# Designing an antibody against the sporulation protein YqfC

The site on YqfC, a sporulation protein from Bacillota, posed a mixed chemical problem. Its short strands and loops placed hydrophobic side chains beside acidic and basic ones, so a binder had to cover nonpolar surface while accommodating nearby charges and backbone groups. All structures and binding outcomes here were predicted by computation, and none came from an assay.

The target sequence, possibly a single domain of the protein, was: MDLRRGVSEALDLPKEIMLDLPLISLMGREEITIENHKGILTYGEESIRIGTKAGTLCIRGEDLGLKQLTTDVLVITGKVVALEFLT

The starting antibody Fv was: VH: QVQLVQSGAEVKKPGASVKVSCKASGYTFDDYMMNWVRQATGQGLEWMGGMLVGFGLTGYAQKFQGRVTMTTNTAISTAYMELSSLRSEDTAVYYCVRGDMSINPAARKNRTAPWGQGTLVTVSS VL: QSVLTQPPSASGTPGQRVTISCSGSSSNSDLEDVSWYQQLPGTAPKLLIYSKNKRASGVPDRFSGSKSGTSASLAIGGLQSEDEADYYCAALDPSERLGWVFGGGTRLTVL

Predicted complex (target, then binder):
Amino acid sequence: MDLRRGVSEALDLPKEIMLDLPLISLMGREEITIENHKGILTYGEESIRIGTKAGTLCIRGEDLGLKQLTTDVLVITGKVVALEFLT
Amino acid sequence: QVQLVQSGAEVKKPGASVKVSCKASGYTFDDYMMNWVRQATGQGLEWMGGMLVGFGLTGYAQKFQGRVTMTTNTAISTAYMELSSLRSEDTAVYYCVRGDMSINPAARKNRTAPWGQGTLVTVSS
Amino acid sequence: QSVLTQPPSASGTPGQRVTISCSGSSSNSDLEDVSWYQQLPGTAPKLLIYSKNKRASGVPDRFSGSKSGTSASLAIGGLQSEDEADYYCAALDPSERLGWVFGGGTRLTVL
């Protein structure tokens, strides 16, 4: 059974909460929200690197900045160009 | 208009600690990263660490990990850097430096990276 | 920890154009968020260039920055005697939390 499909439907719990995985949401190309993050590793205008259980997440762009950083939620603003997990 | 004013020079013995203050004015303290950079006489610039002030998030250069602590008192717009277990090679001018990038995009139109005047810390036996 | 390499010295005569290079190591070959600082003798450094090629507030347009591959450059056109200073590049250091790294500095002499 697909882990994402089964758990979400049966228990009304997001898979990322149960597995401590990052939930990544884009609002256009201007805002990106990361839930279940493990904190910021690097912070710059051209890139921001975030720790996650799934690995290091790199947001690349222009004029990047932080709108929100809480224990659970990280919101990045700016012109988002790319999103990649670094190996 | 933007000012970073640091505490005065210090003379310390090896093994002691020093705490340098940096009082900020003329901008929204919480919106910028605050960095600490040192420079030994006749030498280059060395980044020691920094803080995203509004979020209380710190990062330290590995060379100083375990000896440096960076804190802030946001009510008085002041940053602090404390370096412990001082050695003679820690003799340097210590600068606070505001990052050039505000977390508020509207404030990024006037990019500067103001530096404090520097604090000489001399470590001698 | 990343290393940024600059030539230790550079020179030029008034009116010339001089360039100063900054190279990243293998661990910082992308040279992200490159900036340039000028340090006049006896003073704190001053930001000249941010985001590889953008001038900071109040910096004359004869100062320009560029980046190509793993290398960045500061160019100073119309060289003047007051440009005699130490110049440092800086960039993100992805090996350190919230990390930044400075190059070793270039002493510019105006002959």
């Amino acid at each position: 059974m697909d882990l994402r499909r089964g758990v979400s439907e049966a228990l009304d719990l997001p898979k990322e909460i149960m597995l401590d995985l990052p939930l990544i949401s884009l609002m256009g190309r201007e805002e990106i929200t990361i839930e279940n993050h493990k904190g910021i590793l690097t912070y710059g205008e051209e890139s921001i690197r975030i720790g996650t259980k799934a690995g290091t997440l790199c947001i690349r762009g222009e004029d990047l900045g932080l709108k929100q950083l809480t224990t659970d939620v990280l919101v990045i603003t700016g012109k988002v160009v790319a999103l990649e997990f670094l190996t | 208009q933007v000012q970073l004013v640091q505490s005065g020079a210090e003379v310390k013995k090896p093994g002691a600690s020093v705490k340098v203050s940096c009082k900020a004015s003329g901008y929204t303290f919480d919106d910028y990263m605050m960095n600490w950079v040192r420079q030994a006489t006749g030498q280059g610039l060395e980044w020691m660490g920094g803080m995203l002030v509004g979020f209380g998030l710190t990062g330290y250069a590995q060379k100083f990990q375990g000896r440096v602590t960076m804190t802030t008192n946001t009510a008085i717009s002041t940053a602090y850097m404390e370096l412990s277990s001082l050695r003679s090679e820690d003799t340097a001018v210590y600068y606070c430096v505001r990052g050039d990038m505000s977390i508020n995009p509207a404030a990024r139109k006037n990019r500067t990276a103001p530096w404090g005047q520097g604090t000489l810390v001399t470590v001698s036996s | 920890q990343s290393v940024l390499t600059q030539p230790p010295s550079a020179s030029g005569t008034p009116g010339q154009r001089v360039t100063i290079s900054c190279s990243g190591s293998s661990s910082n070959s992308d040279l992200e968020d490159v900036s340039w600082y000028q340090q006049l003798p006896g003073t704190a450094p001053k930001l000249l260039i941010y985001s590889k090629n953008k001038r900071a507030s109040g910096v004359p347009d004869r100062f320009s920055g560029s980046k190509s591959g793993t290398s960045a450059s500061l160019a100073i056109g119309g060289l003047q005697s007051e440009d005699e200073a130490d110049y440092y590049c800086a960039a993100l250091d992805p090996s350190e939390r919230l990390g930044w790294v400075f190059g070793g500095g270039t002493r510019l002499t105006v002959l």

Binder residues carry the prefix HC (heavy chain) or LC (light chain), while unprefixed residues belong to the target. Numbering runs sequentially along each chain, without an antibody numbering scheme. Each step modified the running best and was compared with it.

## Step 1: HC F55Y, LC L92V and LC D93H

Together these replacements were predicted to weaken binding greatly. HC F55 in CDR-H2 had rested against L66, Q68 and L69, while in CDR-L3, LC L92 had met G44 and LC D93 had grazed T42. The variant could not be placed reliably on the target. The added hydroxyl, the shorter valine or the histidine could each have been responsible, and the starting design was retained.

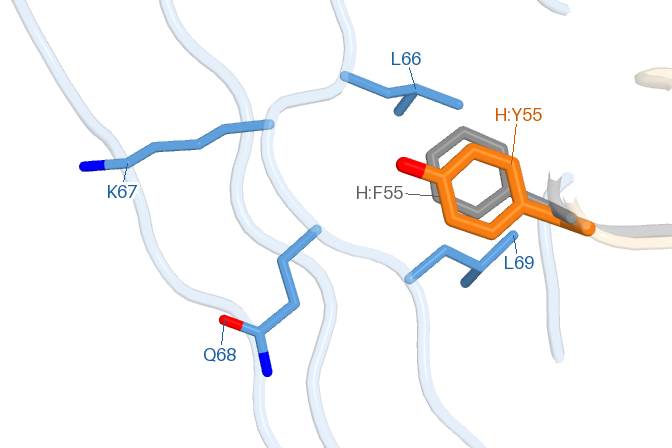
HC F55Y is shown near target L66, K67, Q68 and L69, with the old side chain gray, the new one orange and target residues blue. Here and below, any dashes link polar atoms that lie close in one sampled model; the text follows the consensus of the predictions, so the two can differ.

## Step 2: LC D33L and LC P94A

This pair scored far below the starting design and was discarded. LC D33 in CDR-L1 had lain along G44, E45 and E46, hydrogen bonding to the backbone of both glutamates despite sharing their charge. LC P94 had contacted R49. No dependable binding arrangement emerged, perhaps because leucine cannot accept side-chain hydrogen bonds or because alanine loosened CDR-L3.

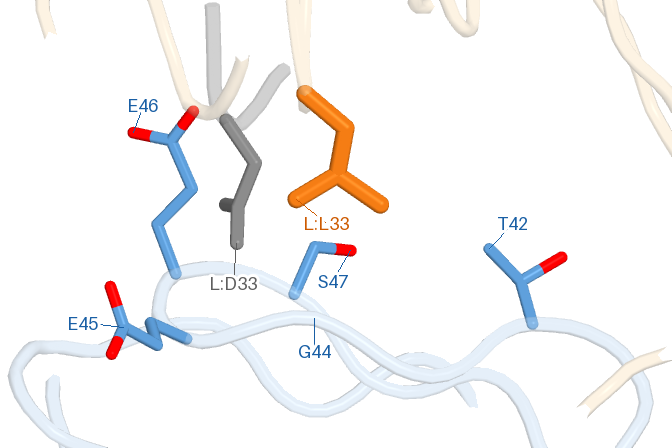
LC D33L is shown beside target G44, E45 and E46.

## Step 3: HC F55L, HC R111Y and LC L31N

A large predicted loss followed, leaving the running best unchanged. Leucine removed the aromatic ring at HC 55, and tyrosine removed the positive charge with which HC R111 in CDR-H3 had formed salt bridges to E45 and D63. LC L31 had made no lasting contact. The variant's position was uncertain, so the damage could not be traced to one replacement.

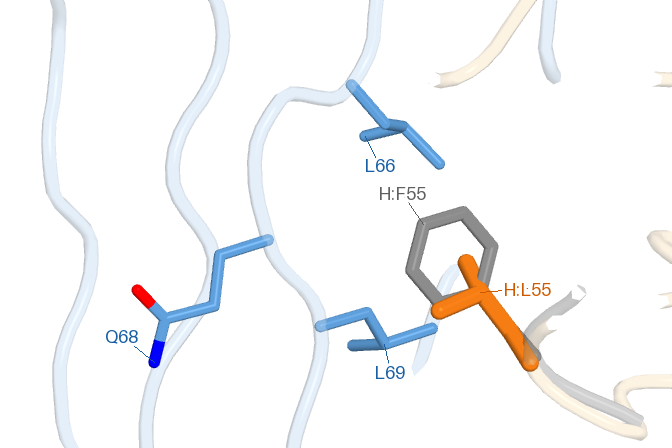
HC F55L is shown with target L66, Q68 and L69.

## Step 4: HC M101N and LC S29G

These replacements were predicted to boost binding, and both were carried forward. Asparagine at HC 101 in CDR-H3 lay against Y43 and E45, just as methionine had, and LC 29 in CDR-L1 had no stable target contact before or after. A small amide may have suited this partly charged surface, but the contacts did not explain the gain.

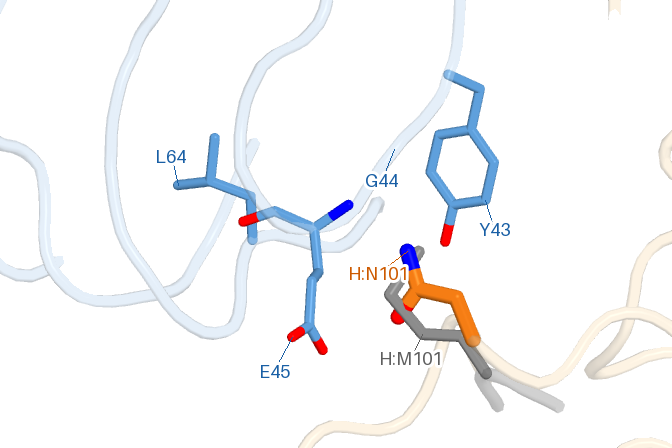
HC M101N is shown near target Y43, G44, E45 and L64.

## Step 5: HC F55E

This single replacement was expected to reduce affinity sharply and was dropped. The phenyl ring had covered L66, Q68 and L69, whereas the glutamate variant found no convincing fit. Burying a carboxylate against leucines costs hydration without supplying a charge partner, a likely reason for the loss.

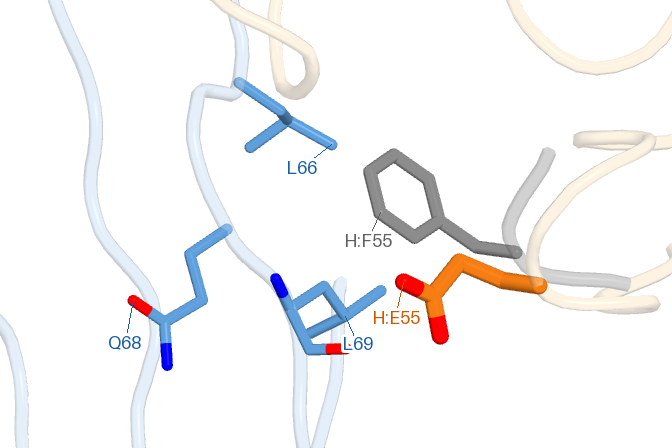
HC F55E, overlaid on the earlier design's pose, is shown with target L66, Q68 and L69.

## Step 6: HC L52V and LC D33I

The variant scored far below the running best and was set aside. HC L52 in CDR-H2 had contacted Y43, but valine only brushed L66. Isoleucine at LC 33 kept none of the aspartate's contacts with G44, E45 and E46.

Elsewhere, LC E32 lost its salt bridges to R49 and R60, and HC R108 lost its hydrogen bond to the D63 backbone. HC S102 and HC I103 gained backbone hydrogen bonds to Y43 and L66, respectively, but this rearrangement apparently did not compensate.

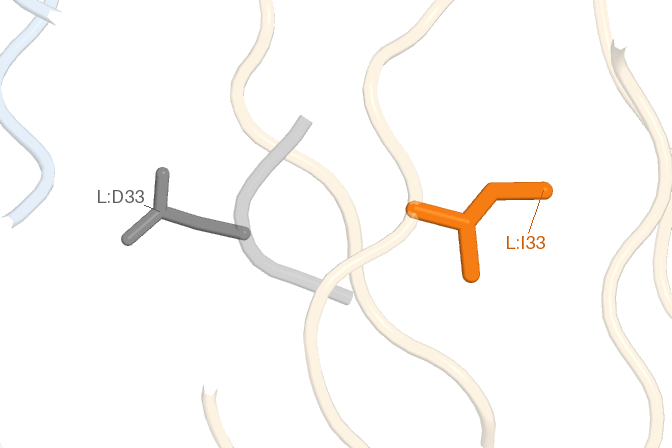
LC D33I is shown with the old binder overlaid on the new pose and no target residue close enough to draw.

## Step 7: HC L57Y

Tyrosine at this CDR-H2 position was predicted to strengthen binding and joined the running best. Leucine had only skimmed I40 and L69. Tyrosine pressed against both, reached G39 and hydrogen bonded to the I40 backbone. A long ring with a polar tip plausibly suited a hydrophobic surface bordered by exposed backbone.

HC L52 also gained contact with L66, HC F55 reached K67, and HC I103 formed a backbone-to-backbone hydrogen bond with L66. The gain came despite the loss of hydrogen bonds from LC D33 to E46 and from HC R108 to D63.

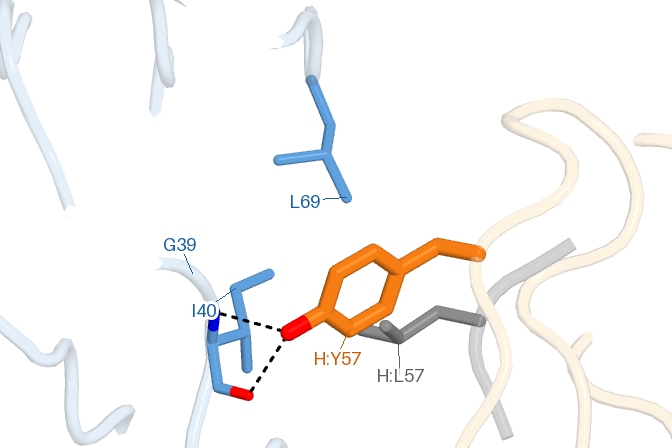
HC L57Y is shown beside target G39, I40 and L69.

## Step 8: HC P105Q and LC S51N

Predicted binding was essentially unchanged, and neither replacement was kept. HC P105 in CDR-H3 had rested on D63 and G65. Glutamine gave up G65 but hydrogen bonded to T77 and the D63 backbone. In CDR-L2, asparagine at LC 51 preserved the serine's hydrogen bond to E45. The new bonds may have done little more than replace bonds to water.

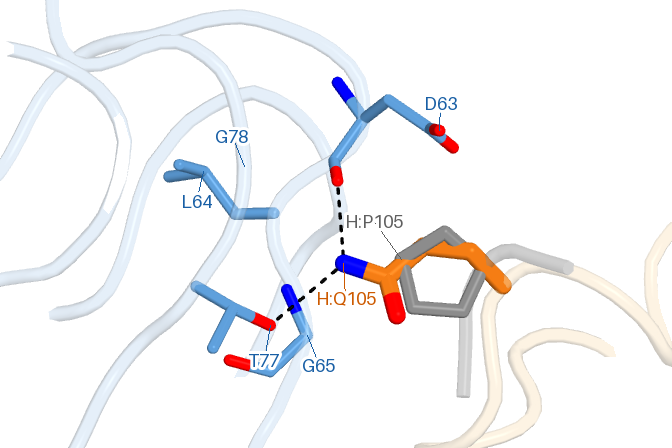
HC P105Q is shown near target D63, G65 and T77.

## Step 9: HC Y57D and HC I103E

This pair was predicted to diminish binding severely and was rejected. HC Y57 had covered G39, I40 and L69, and HC I103 had nestled against Y43 and L66. With both made acidic, no reliable complex was obtained. Placing charges against largely nonpolar surfaces was the probable cause, though their separate effects were unknown.

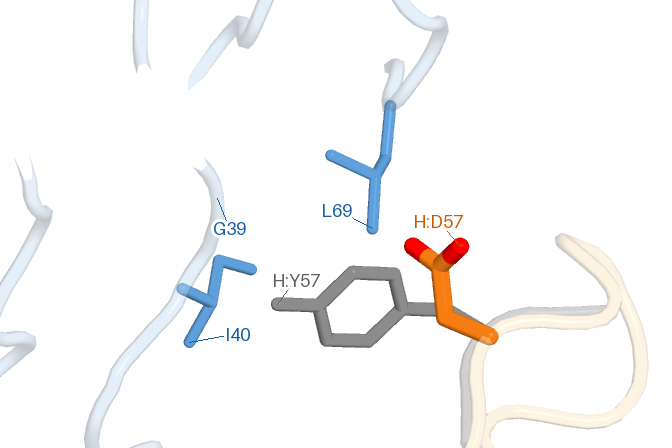
HC Y57D, overlaid on the earlier design's pose, is shown with target G39, I40 and L69.

## Step 10: HC Y57L and HC N101L

The result was a predicted loss, so the running best stood. Leucine at HC 57 again only grazed I40 and L69, giving up G39 and the hydrogen bond. The contacts of HC L52 with L66, HC F55 with K67 and LC L98 with I40 also disappeared. Leucine at HC 101 touched G44 and E45 as well as Y43, so it covered more than asparagine had. Given step 7, removing the tyrosine probably explained at least part of the decline.

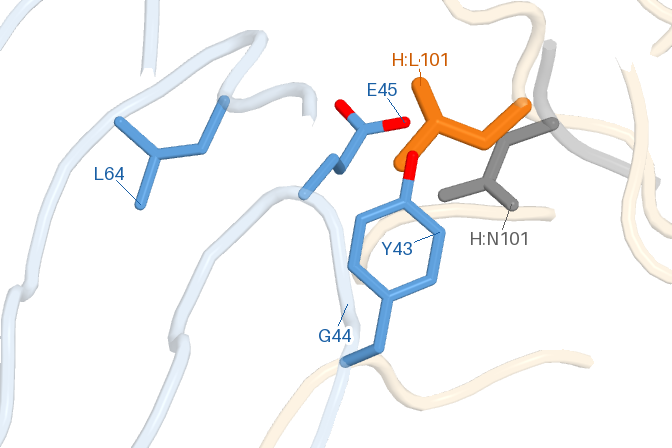
HC N101L is shown near target Y43, G44, E45 and L64.

## Step 11: LC S51K

The lysine variant scored level with the running best and was not adopted. It exchanged the serine's hydrogen bond to E45 for salt bridges with E45 and E46. The charges were complementary, but desolvating and ordering a flexible lysine may have cancelled the benefit.

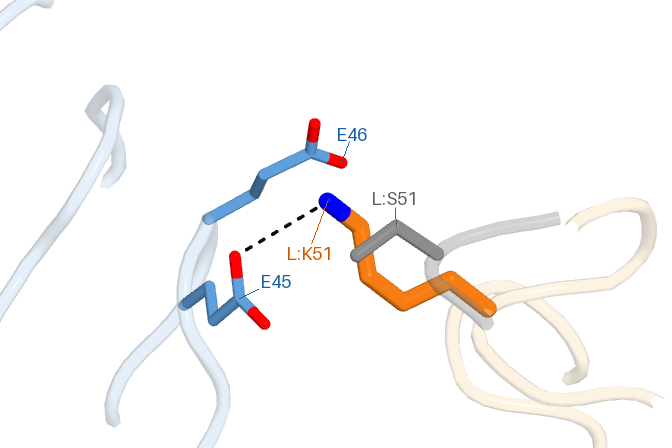
LC S51K is shown with target E45 and E46.

## Step 12: HC R108G, LC D33T and LC D93N

These replacements were expected to reduce affinity and were not retained. HC R108 in CDR-H3 had formed a salt bridge with D63 and hydrogen bonds to Y43 and the L64 backbone, all absent with glycine. LC 33, by then only marginally engaged, shifted from G44 to S47, and LC 93 still grazed T42.

HC K109 took up a salt bridge with D63 and HC N101 regained E45, but HC P105 left G65 and LC E32 lost its salt bridge to R49. Removing the arginine was a plausible cause, although it was never tested alone.

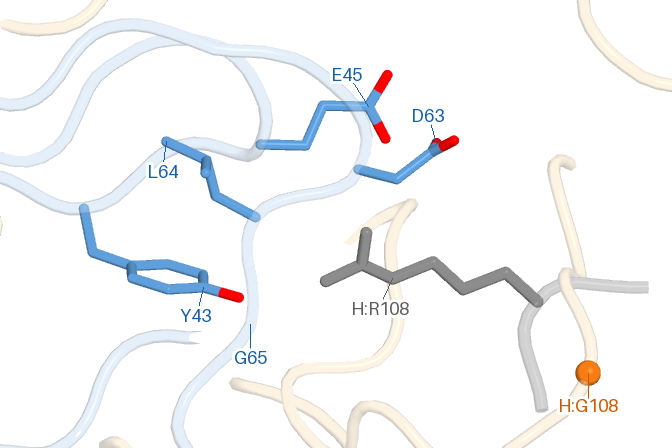
HC R108G is shown near target Y43, D63 and L64.

## Step 13: HC M33Q, HC G54K and LC K52Y

This combination brought a predicted gain and became the running best. Glutamine at HC 33 in CDR-H1 settled against Y43, where methionine had made no consistent contact. Lysine at HC 54 brushed K67, which glycine had not, and tyrosine at LC 52 gave up a faint contact with E46.

The HC N101 backbone gained a hydrogen bond to Y43 as HC R108 lost its own and moved against E45. LC E32 gained packing on R49, while HC L52 left L66 and LC L98 left I40. A better fit around Y43 may have helped, but no replacement could be credited individually.

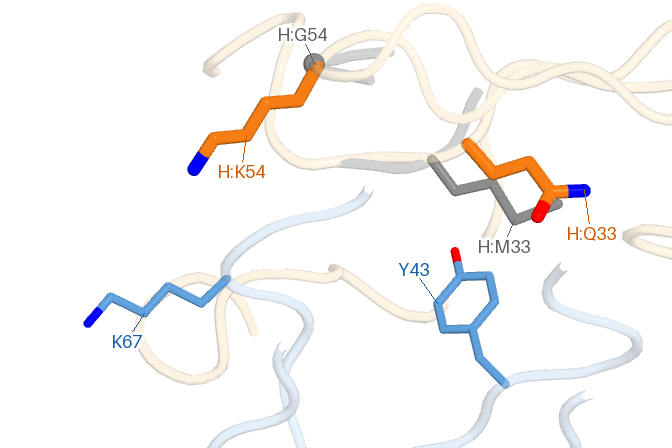
HC M33Q and HC G54K are shown with target Y43 and K67.

## Step 14: HC F55I

Isoleucine was predicted to weaken binding markedly, and phenylalanine stayed. The ring had spanned L66, K67, Q68 and L69, whereas isoleucine reached only L69. Hydrophobicity alone therefore seemed insufficient, and the position appeared to need a broad, flat, nonpolar side chain.

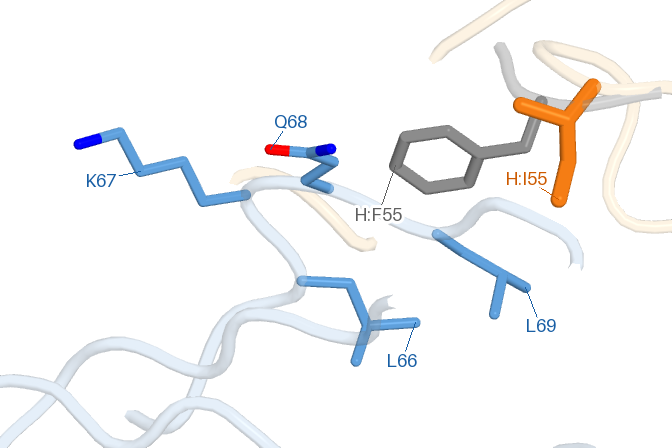
HC F55I is shown beside target L66, K67, Q68 and L69.

## Step 15: HC N101T and LC E96Y

These replacements made no appreciable difference to predicted binding and were left out. Threonine at HC 101 kept the backbone hydrogen bond to Y43, which required no particular side chain, and added contact with G44. LC 96 in CDR-L3 only skimmed L41 as either residue.

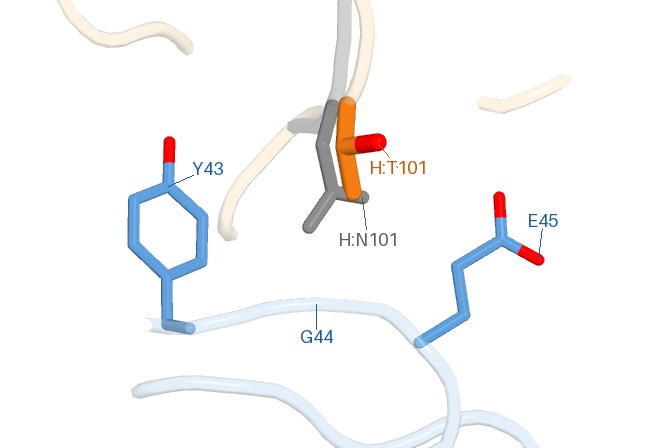
HC N101T is shown near target Y43, G44 and E45.

## The best design and what the site favored

The design from step 13 was the overall best and scored far above the start, with a confidently predicted interface. It carried HC M33Q, HC G54K, HC L57Y, HC M101N, LC S29G and LC K52Y.

Its sequence was: VH: QVQLVQSGAEVKKPGASVKVSCKASGYTFDDYQMNWVRQATGQGLEWMGGMLVKFGYTGYAQKFQGRVTMTTNTAISTAYMELSSLRSEDTAVYYCVRGDNSINPAARKNRTAPWGQGTLVTVSS VL: QSVLTQPPSASGTPGQRVTISCSGSSSNGDLEDVSWYQQLPGTAPKLLIYSYNKRASGVPDRFSGSKSGTSASLAIGGLQSEDEADYYCAALDPSERLGWVFGGGTRLTVL

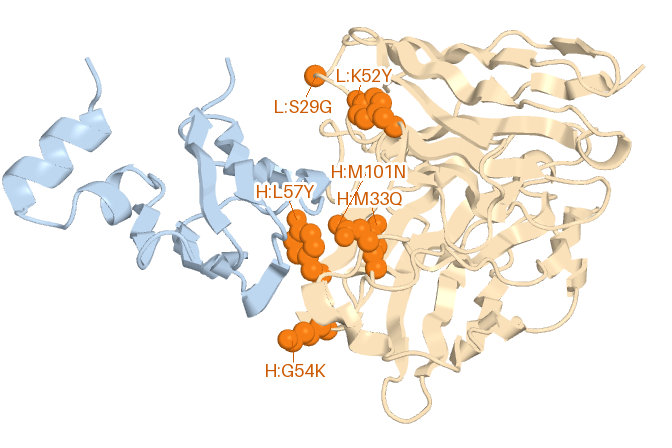
The whole final complex is shown with the target pale blue, the binder pale orange and side chains that differ from the start as orange spheres.

The predictions favored aromatic side chains in CDR-H2 most clearly: phenylalanine at HC 55 across L66 to L69, and tyrosine at HC 57 against G39, I40 and L69. Y43 was enclosed by HC Q33 and the hydrophobic HC L52, HC I103 and LC L98, with a small polar residue, asparagine or threonine, suiting HC 101. Backbone hydrogen bonds joined HC I103 to L66, and LC L98 and LC G99 to L41.

Among the charged contacts, the best design kept arginines at HC 108 and HC 111 near E45, and glutamate at LC 32 against R49. Extra polar contacts from HC 105 or LC 51 brought no predicted benefit. The predictions argued against replacing HC F55, shortening HC Y57 or placing acids on the hydrophobic surfaces. Less directly, since other replacements accompanied them, they also discouraged removing either arginine or putting an aliphatic side chain at LC 33.